# Mutating a minibinder against a bacterial metal-dependent hydrolase

The target is a bacterial metal-dependent hydrolase.

Target sequence: MRTVGHIITSAGVSCASYYVYRSRKAALASFLVGFLIDLDHIFDYVRAHGWKFNWVMFKEASHENYSGKLYLPLHSYELLALFFLLFKGKSRQPYRVGITVSILTHLLLDQRCNPSRKVGTYFLASRIRKRFNANQILHPDYRTASHNHSHQRKHKH

Starting binder sequence: QRKRYFRKDVLFFAAVMLILFKIQESDAEEYIKGGGPDEVEELKKSMRLQRILFLIIFITMLKQA

Predicted structure:
Amino acid sequence: MRTVGHIITSAGVSCASYYVYRSRKAALASFLVGFLIDLDHIFDYVRAHGWKFNWVMFKEASHENYSGKLYLPLHSYELLALFFLLFKGKSRQPYRVGITVSILTHLLLDQRCNPSRKVGTYFLASRIRKRFNANQILHPDYRTASHNHSHQRKHKH
Amino acid sequence: QRKRYFRKDVLFFAAVMLILFKIQESDAEEYIKGGGPDEVEELKKSMRLQRILFLIIFITMLKQA
């Protein structure tokens, strides 16, 4: 799902959170987290190319995963569950629930709208077992099947 | 007694989770039809883990009342 879609759905989650908790600050946090989680693409870009930023390389790395690695540390069900279990407190409850729902919505909509992303993609343990290899993590029909060259799948014709 | 407040945040989470589970099941059925044996088994395992994580969160919210 593109960033605009996440902004719209995050606004919906934020409004629902405000209705439940009547906290403007928690609702704002839910809104911001719902689309800013995608800033971890910057981590993947920097890991692949160092501190040198280039618009063309960033677009290609984000769109086609041409770096061959998929880290996306904030897109992790395990870290989200840990956050929920550890971020306790009555005053923190609106933030805890609102942020959790916002991230869950983001992750599941990513998986629905980005055909290369499946349920297993967003388990950090799965990415670690695959050594963050994008070709092993992503759906086989969509991993680097782009124009990079040679058809290696099925290795025929 | 916090009857209305308690019900609202539990209902909020439950409603969102039910919608997201429905979306996930629809995608899983399509993937199972087209995927290989190892990919299907990995998907099923991942869905079980995800359901367990959601249940832990849901139960934790119920106990906080």
């Amino acid at each position: 799902m593109r960033t605009v879609g996440h902004i719209i759905t995050s606004a919906g989650v934020s409004c629902a959170s405000y209705y439940v908790y009547r906290s403007r600050k928690a609702a704002l946090a839910s809104f911001l987290v719902g689309f800013l989680i995608d800033l971890d693409h910057i981590f993947d870009y920097v890991r692949a190319h160092g501190w040198k930023f280039n618009w063309v390389m960033f677009k290609e790395a984000s769109h086609e995963n041409y770096s061959g690695k998929l880290y996306l540390p904030l897109h992790s069900y395990e870290l989200l569950a840990l956050f929920f279990l550890l971020f306790k407190g009555k005053s923190r409850q609106p933030y805890r629930v609102g942020i959790t729902v916002s991230i869950l919505t983001h992750l599941l909509l990513d998986q629905r709208c980005n055909p290369s992303r499946k349920v297993g993609t967003y388990f950090l343990a799965s990415r670690i077992r695959k050594r963050f290899n994008a070709n092993q993590i992503l759906h086989p029909d969509y991993r680097t099947a782009s124009h990079n060259h040679s058809h290696q799948r099925k290795h025929k014709h | 007694q916090r009857k209305r407040y308690f019900r609202k945040d539990v209902l909020f989470f439950a409603a969102v989770m039910l919608i997201l589970f429905k979306i996930q099941e629809s995608d899983a059925e399509e993937y199972i039809k087209g995927g290989g044996p190892d990919e299907v088994e990995e998907l099923k395992k991942s869905m079980r883990l995800q359901r367990i994580l959601f249940l832990i969160i849901f139960i934790t919210m119920l106990k906080q009342a």

All structures here are computed rather than measured, as is every judgment that a mutation strengthens, weakens or maintains binding.

## Step 1: K8F, Q24Y, F54I

In the binder's first helix, K8 grazes target Y19 and V20, and Q24 rests on target V119. F54, in the second helix, meets target L104. Mutating all three is computed to be strongly unfavorable. The variant cannot be placed reliably on the target, and no single mutation can be blamed.

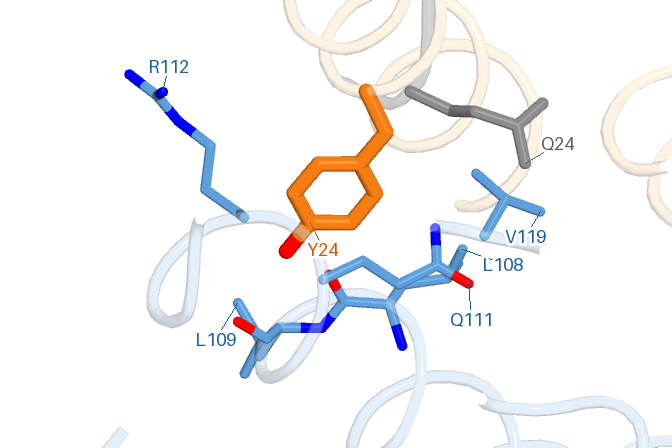
Q24Y near target L108, Q111, R112 and V119, with the old side chain gray, the new one orange and target residues blue. Throughout, dashed lines are the polar contacts of just the one model drawn; some don't hold up in repeat predictions, and the text doesn't count them.

## Step 2: F12R, E42K, L43Q

Binder F12 lies against target A16, S17, V20, V97 and V101. In the second helix, E42 forms a salt bridge with target K130, and L43 touches target V119. Predicted binding is greatly reduced, with no dependable pose. Arginine may suit the largely nonpolar patch poorly, and lysine may repel K130.

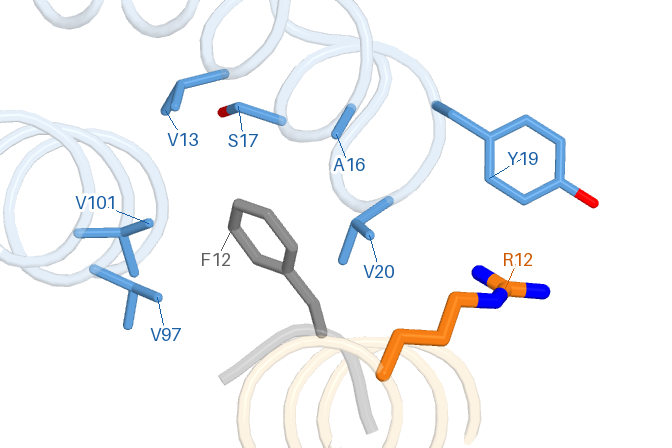
F12R, overlaid on the parent's pose, with target A16, S17, V20, V97 and V101.

## Step 3: Y31D, Q50G, I57V

Binder Y31, in the first helix, contacts target K118 and H139. In the second, Q50 hydrogen-bonds to target Y77 and touches V119 and F123, while I57 meets target F84. The combination is predicted to be severely damaging, and its placement is uncertain. Every replacement is smaller, which probably costs packing, and glycine may also loosen the helix.

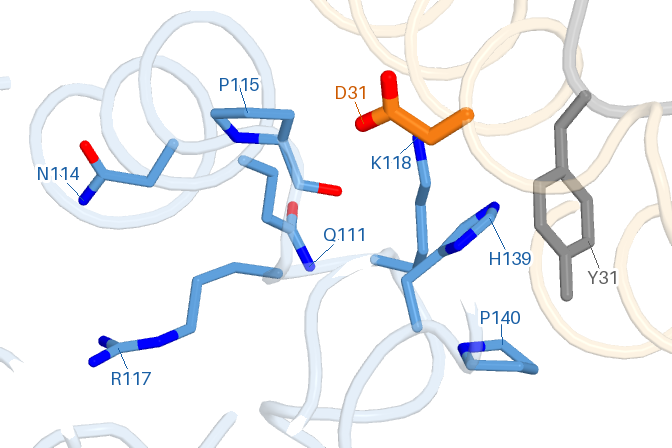
Y31D, overlaid on the parent's pose, near target K118, H139 and P140.

## Step 4: Y31D

Here the binder ring lying against target K118 and H139 is replaced on its own. Predicted binding is reduced, though less than in step 3. No clear pose emerges. Aspartate could in principle pair with K118, but apparently does not make up for the ring's broad surface.

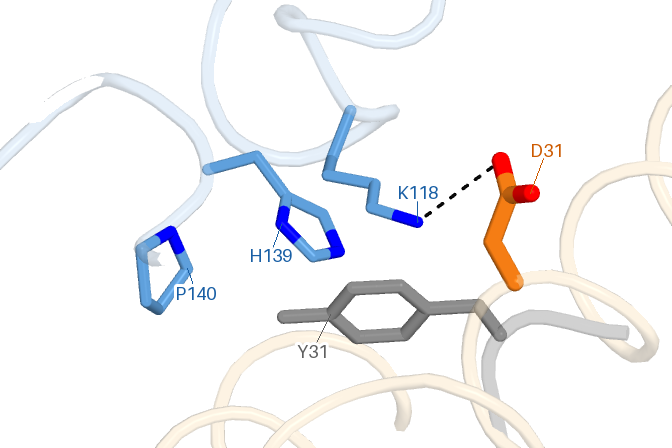
Y31D beside target K118, H139 and P140.

## Step 5: D9V, V16Y, Q50T

In the binder's first helix, D9 hydrogen-bonds to target Y21 and V16 touches target V101. Q50 reaches target Y77, V119 and F123. These mutations are computed to be highly unfavorable, leaving the binding mode unresolved. Lost hydrogen bonds or crowding by the tyrosine could be responsible.

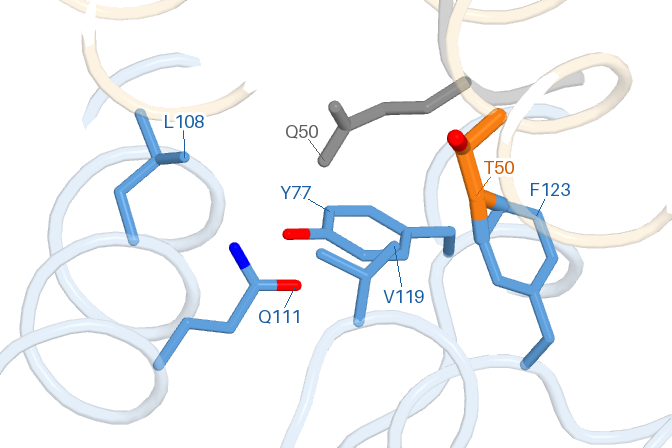
Q50T with target Y77, V119 and F123.

## Step 6: F12R, S46L, Q64L

Binder F12 occupies the patch around target V20 and V97. S46, in the second helix, touches target V119 and F123, and Q64, at its end, hydrogen-bonds to target Q93 and R96. Predicted binding is sharply reduced, and no trustworthy complex results. Arginine is again suspect, though leucine at 64 also gives up side-chain hydrogen bonding.

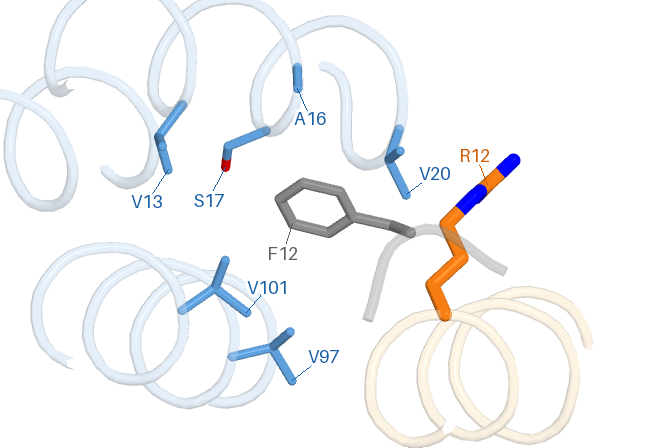
F12R among target A16, S17, V20, V97 and V101.

## Step 7: M17W, Q50I, T60Y

Binder M17, in the first helix, touches target L104. In the second, Q50 bonds to target Y77 and T60 rests on target F84. The set is predicted to be very damaging, with the binder's position in doubt. The large rings may not fit, and isoleucine cannot keep the hydrogen bond.

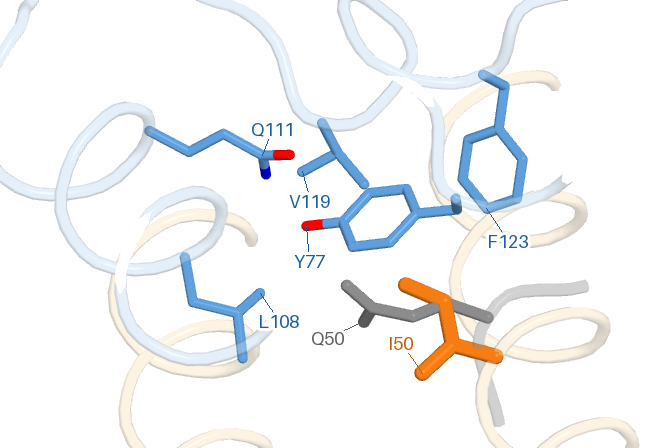
Q50I near target Y77, V119 and F123.

## Step 8: Y5F, D27L, M61V

Y5, in the binder's opening loop, leans on target Y21. D27, in the first helix, pairs with target R112, and M61, in the second, contacts target F84 and V97. The mutations are computed to be unfavorable and give no reliable pose. Losing the salt bridge or methionine's reach may explain this.

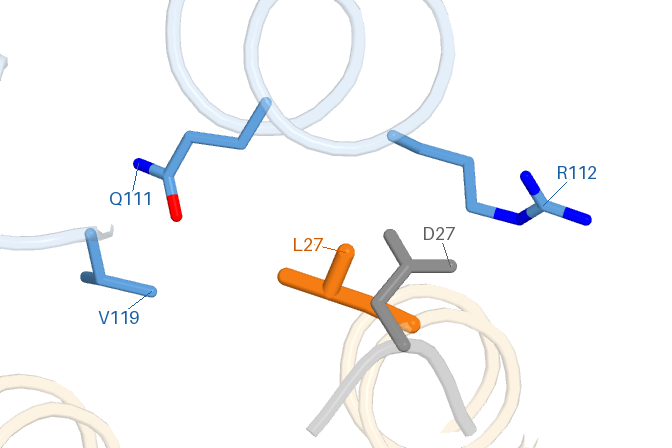
D27L beside target Q111, R112 and V119.

## Step 9: D9L, V16A, I57M

Binder D9 bonds to target Y21, while V16 and I57 meet target V101 and F84, respectively. Predicted binding is much reduced, and the complex is poorly defined. Leucine removes the hydrogen bond and alanine offers less surface, but their effects cannot be separated from methionine's.

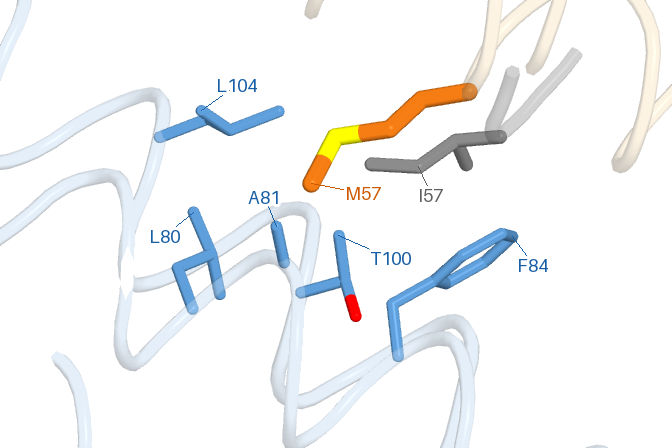
I57M with target A81, F84, T100 and L104.

## Step 10: E42M, L53F, I56L

Along the binder's second helix, E42 pairs with target K130, L53 sits on target Y77 and A81, and I56 has no consistent partner. Changing them is predicted to be heavily damaging, with no convincing placement. The salt bridge is necessarily lost, and phenylalanine may be too bulky.

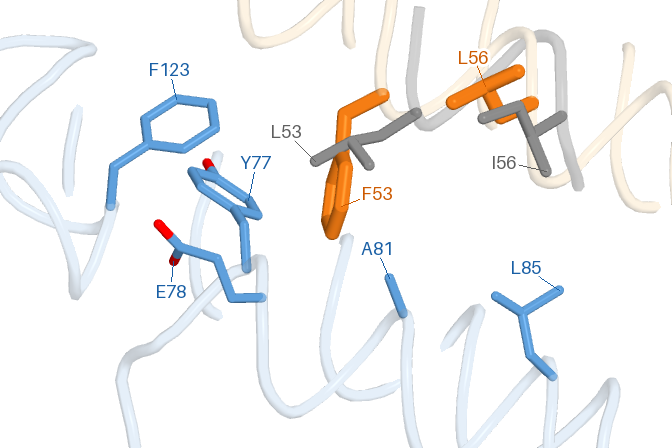
L53F and I56L near target Y77, A81, L85 and F123.

## Step 11: K8V

Binder K8 only brushes target Y19 and V20. This mutation is computed to be strongly unfavorable, and the pose becomes uncertain. Such light contacts do not explain the result, although valine's weak preference for helices might contribute.

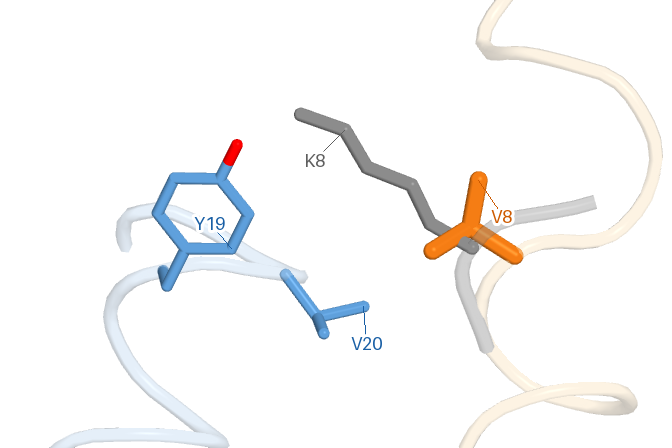
K8V beside target Y19 and V20.

## Step 12: L49F, L53F, T60M

In the binder's second helix, L49 touches target F123, L53 meets target Y77 and A81, and T60 contacts target F84. Predicted binding is greatly reduced, without a credible pose. Each side chain grows, so crowding is plausible, though L53F is never tested alone.

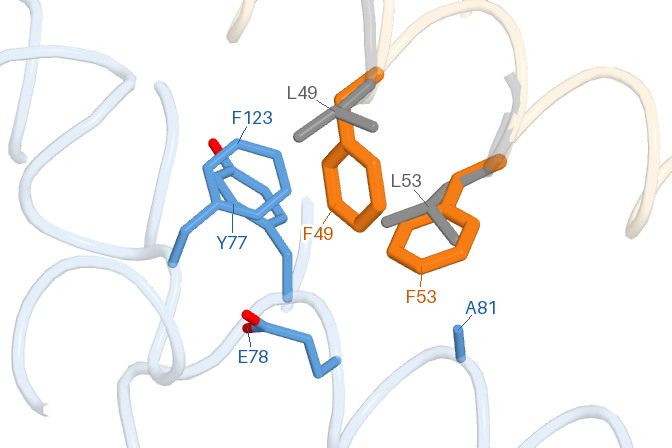
L53F and L49F, overlaid on the parent's pose, with target Y77, A81 and F123.

## Step 13: M61K

Binder M61 nestles against target F84 and V97. Lysine is predicted to be severely damaging, leaving the binder without a well-defined position. A charge probably suits these nonpolar partners poorly, particularly with target R96 nearby.

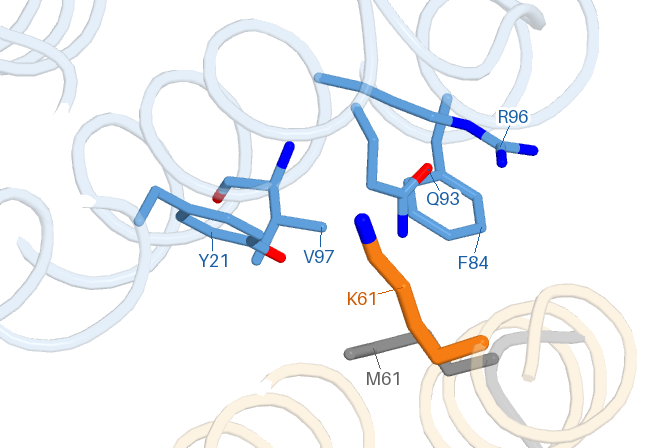
M61K, overlaid on the parent's pose, near target F84, R96 and V97.

## Step 14: D9S

Binder D9 both touches and hydrogen-bonds to target Y21. Serine is computed to be highly unfavorable, and the arrangement is unresolved. Together with the valine and leucine variants, this suggests that the site depends on the carboxylate, which a short hydroxyl cannot replace.

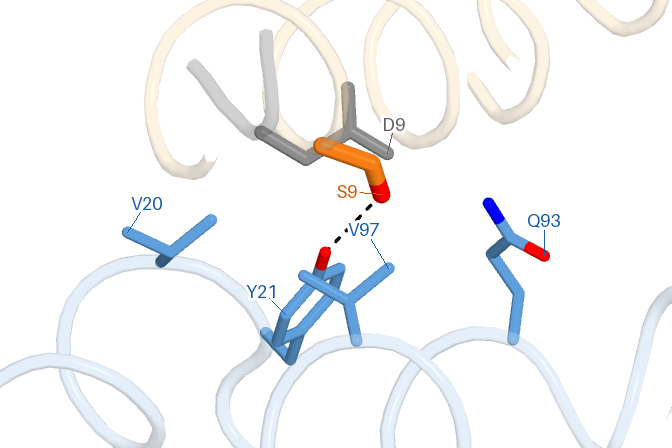
D9S with target V20, Y21 and Q93.

## Step 15: I57E

Binder I57 lies against the ring of target F84. With glutamate, predicted binding is reduced and no firm pose is found. A carboxylate likely makes a poor partner for this hydrophobic surface. The parent sequence is still the starting design.

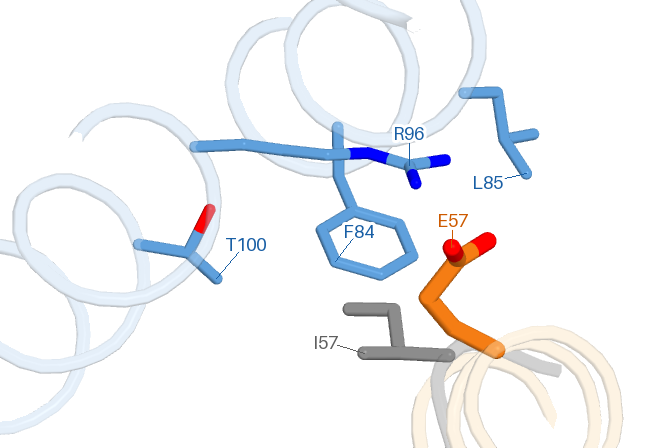
I57E, overlaid on the parent's pose, near target F84, L85, R96 and T100.

## Step 16: S46E

Binder S46 touches V119 and F123 in a target loop. Glutamate is computed to be favorable, and the variant becomes the parent sequence.

E46 keeps V119, gives up F123, and both contacts and hydrogen-bonds to the backbone of target G120. Elsewhere, binder F13 gains target V101 and binder I57 gains target A81. The carboxylate probably helps secure the loop, which the leucine in step 6 could not do by hydrogen bonding.

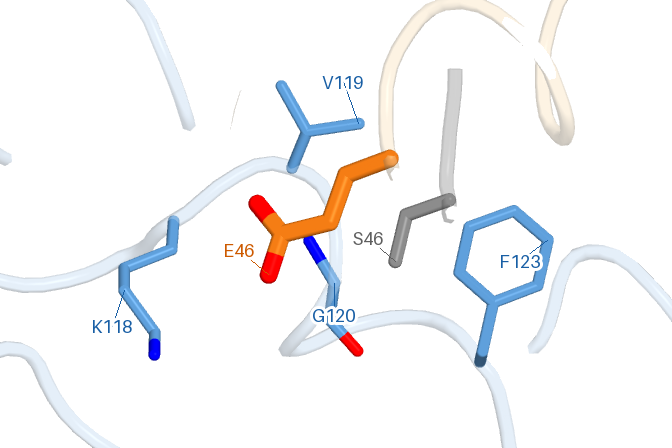
S46E beside target K118, V119, G120 and F123.

## Step 17: F12Y, E46D, Q50Y

In the new parent sequence, F12 touches target A16, S17, V20, V97 and V101. Binder E46 contacts target V119 and bonds to G120, while Q50 bonds to target Y77 and meets V119 and F123. The combination is predicted to be highly advantageous, and all three mutations are kept.

Y12 retains target A16, V20 and V97. D46 rests on target G120 and F123 without the backbone bond, and Y50 keeps glutamine's partners but not its hydrogen bond. Binder F13 trades target L104 for F84, V97 and T100, while binder L20 loses target T105 and binder F54 loses target Y77.

Neither hydrogen bond therefore seems essential. Tyrosine may fill the space at 50 better than glycine, threonine or isoleucine, and the repacking of F13 may help, but no mutation can be credited individually.

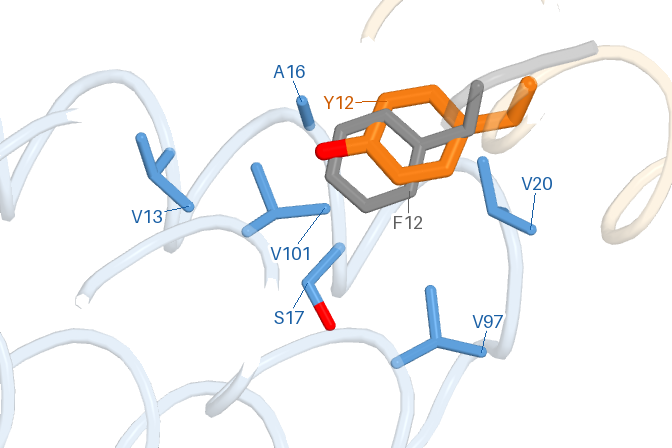
F12Y among target A16, S17, V20, V97 and V101.

## The resulting design

The best design comes from step 17 and differs from the start by F12Y, S46D and Q50Y. Its predicted binding is greatly improved, and its interface is modelled with confidence.

Final binder sequence: QRKRYFRKDVLYFAAVMLILFKIQESDAEEYIKGGGPDEVEELKKDMRLYRILFLIIFITMLKQA

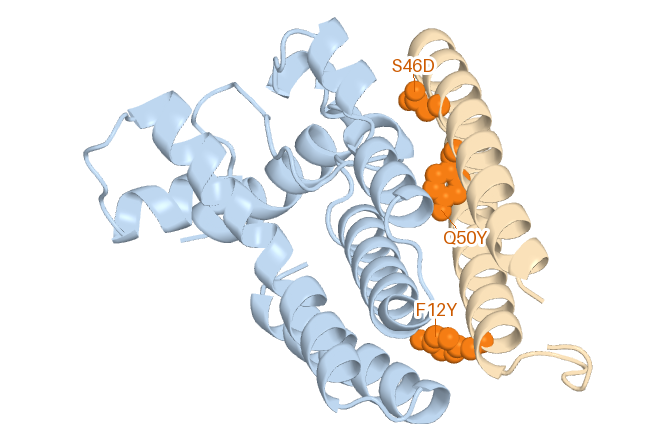
The final complex, with the target pale blue, the binder pale orange and side chains that differ from the start as orange spheres.

## What this target wants

The predictions favor a hydrophobic core supplied by both binder helices. Aromatic side chains at 12 and 13 cover the target around V20, F84 and V97. Binder V16, M17 and L20 follow target V101, L104 and L108, while I57 and M61 meet target F84. Near target G120 and F123, the preferred pairing is an acidic residue at 46 with tyrosine at 50.

Polar contacts complete the modelled interface: binder D9 with target Y21, Q24 with target Y77 and Q111, D27 with target R112, E42 with target K130, and Q64 with target Q93. Single mutations support keeping binder K8, D9 and Y31, and avoiding glutamate at 57 and lysine at 61. Arginine at 12, broken salt bridges and extra bulk at 53 or 60 also look unfavorable, though they appear only in combinations.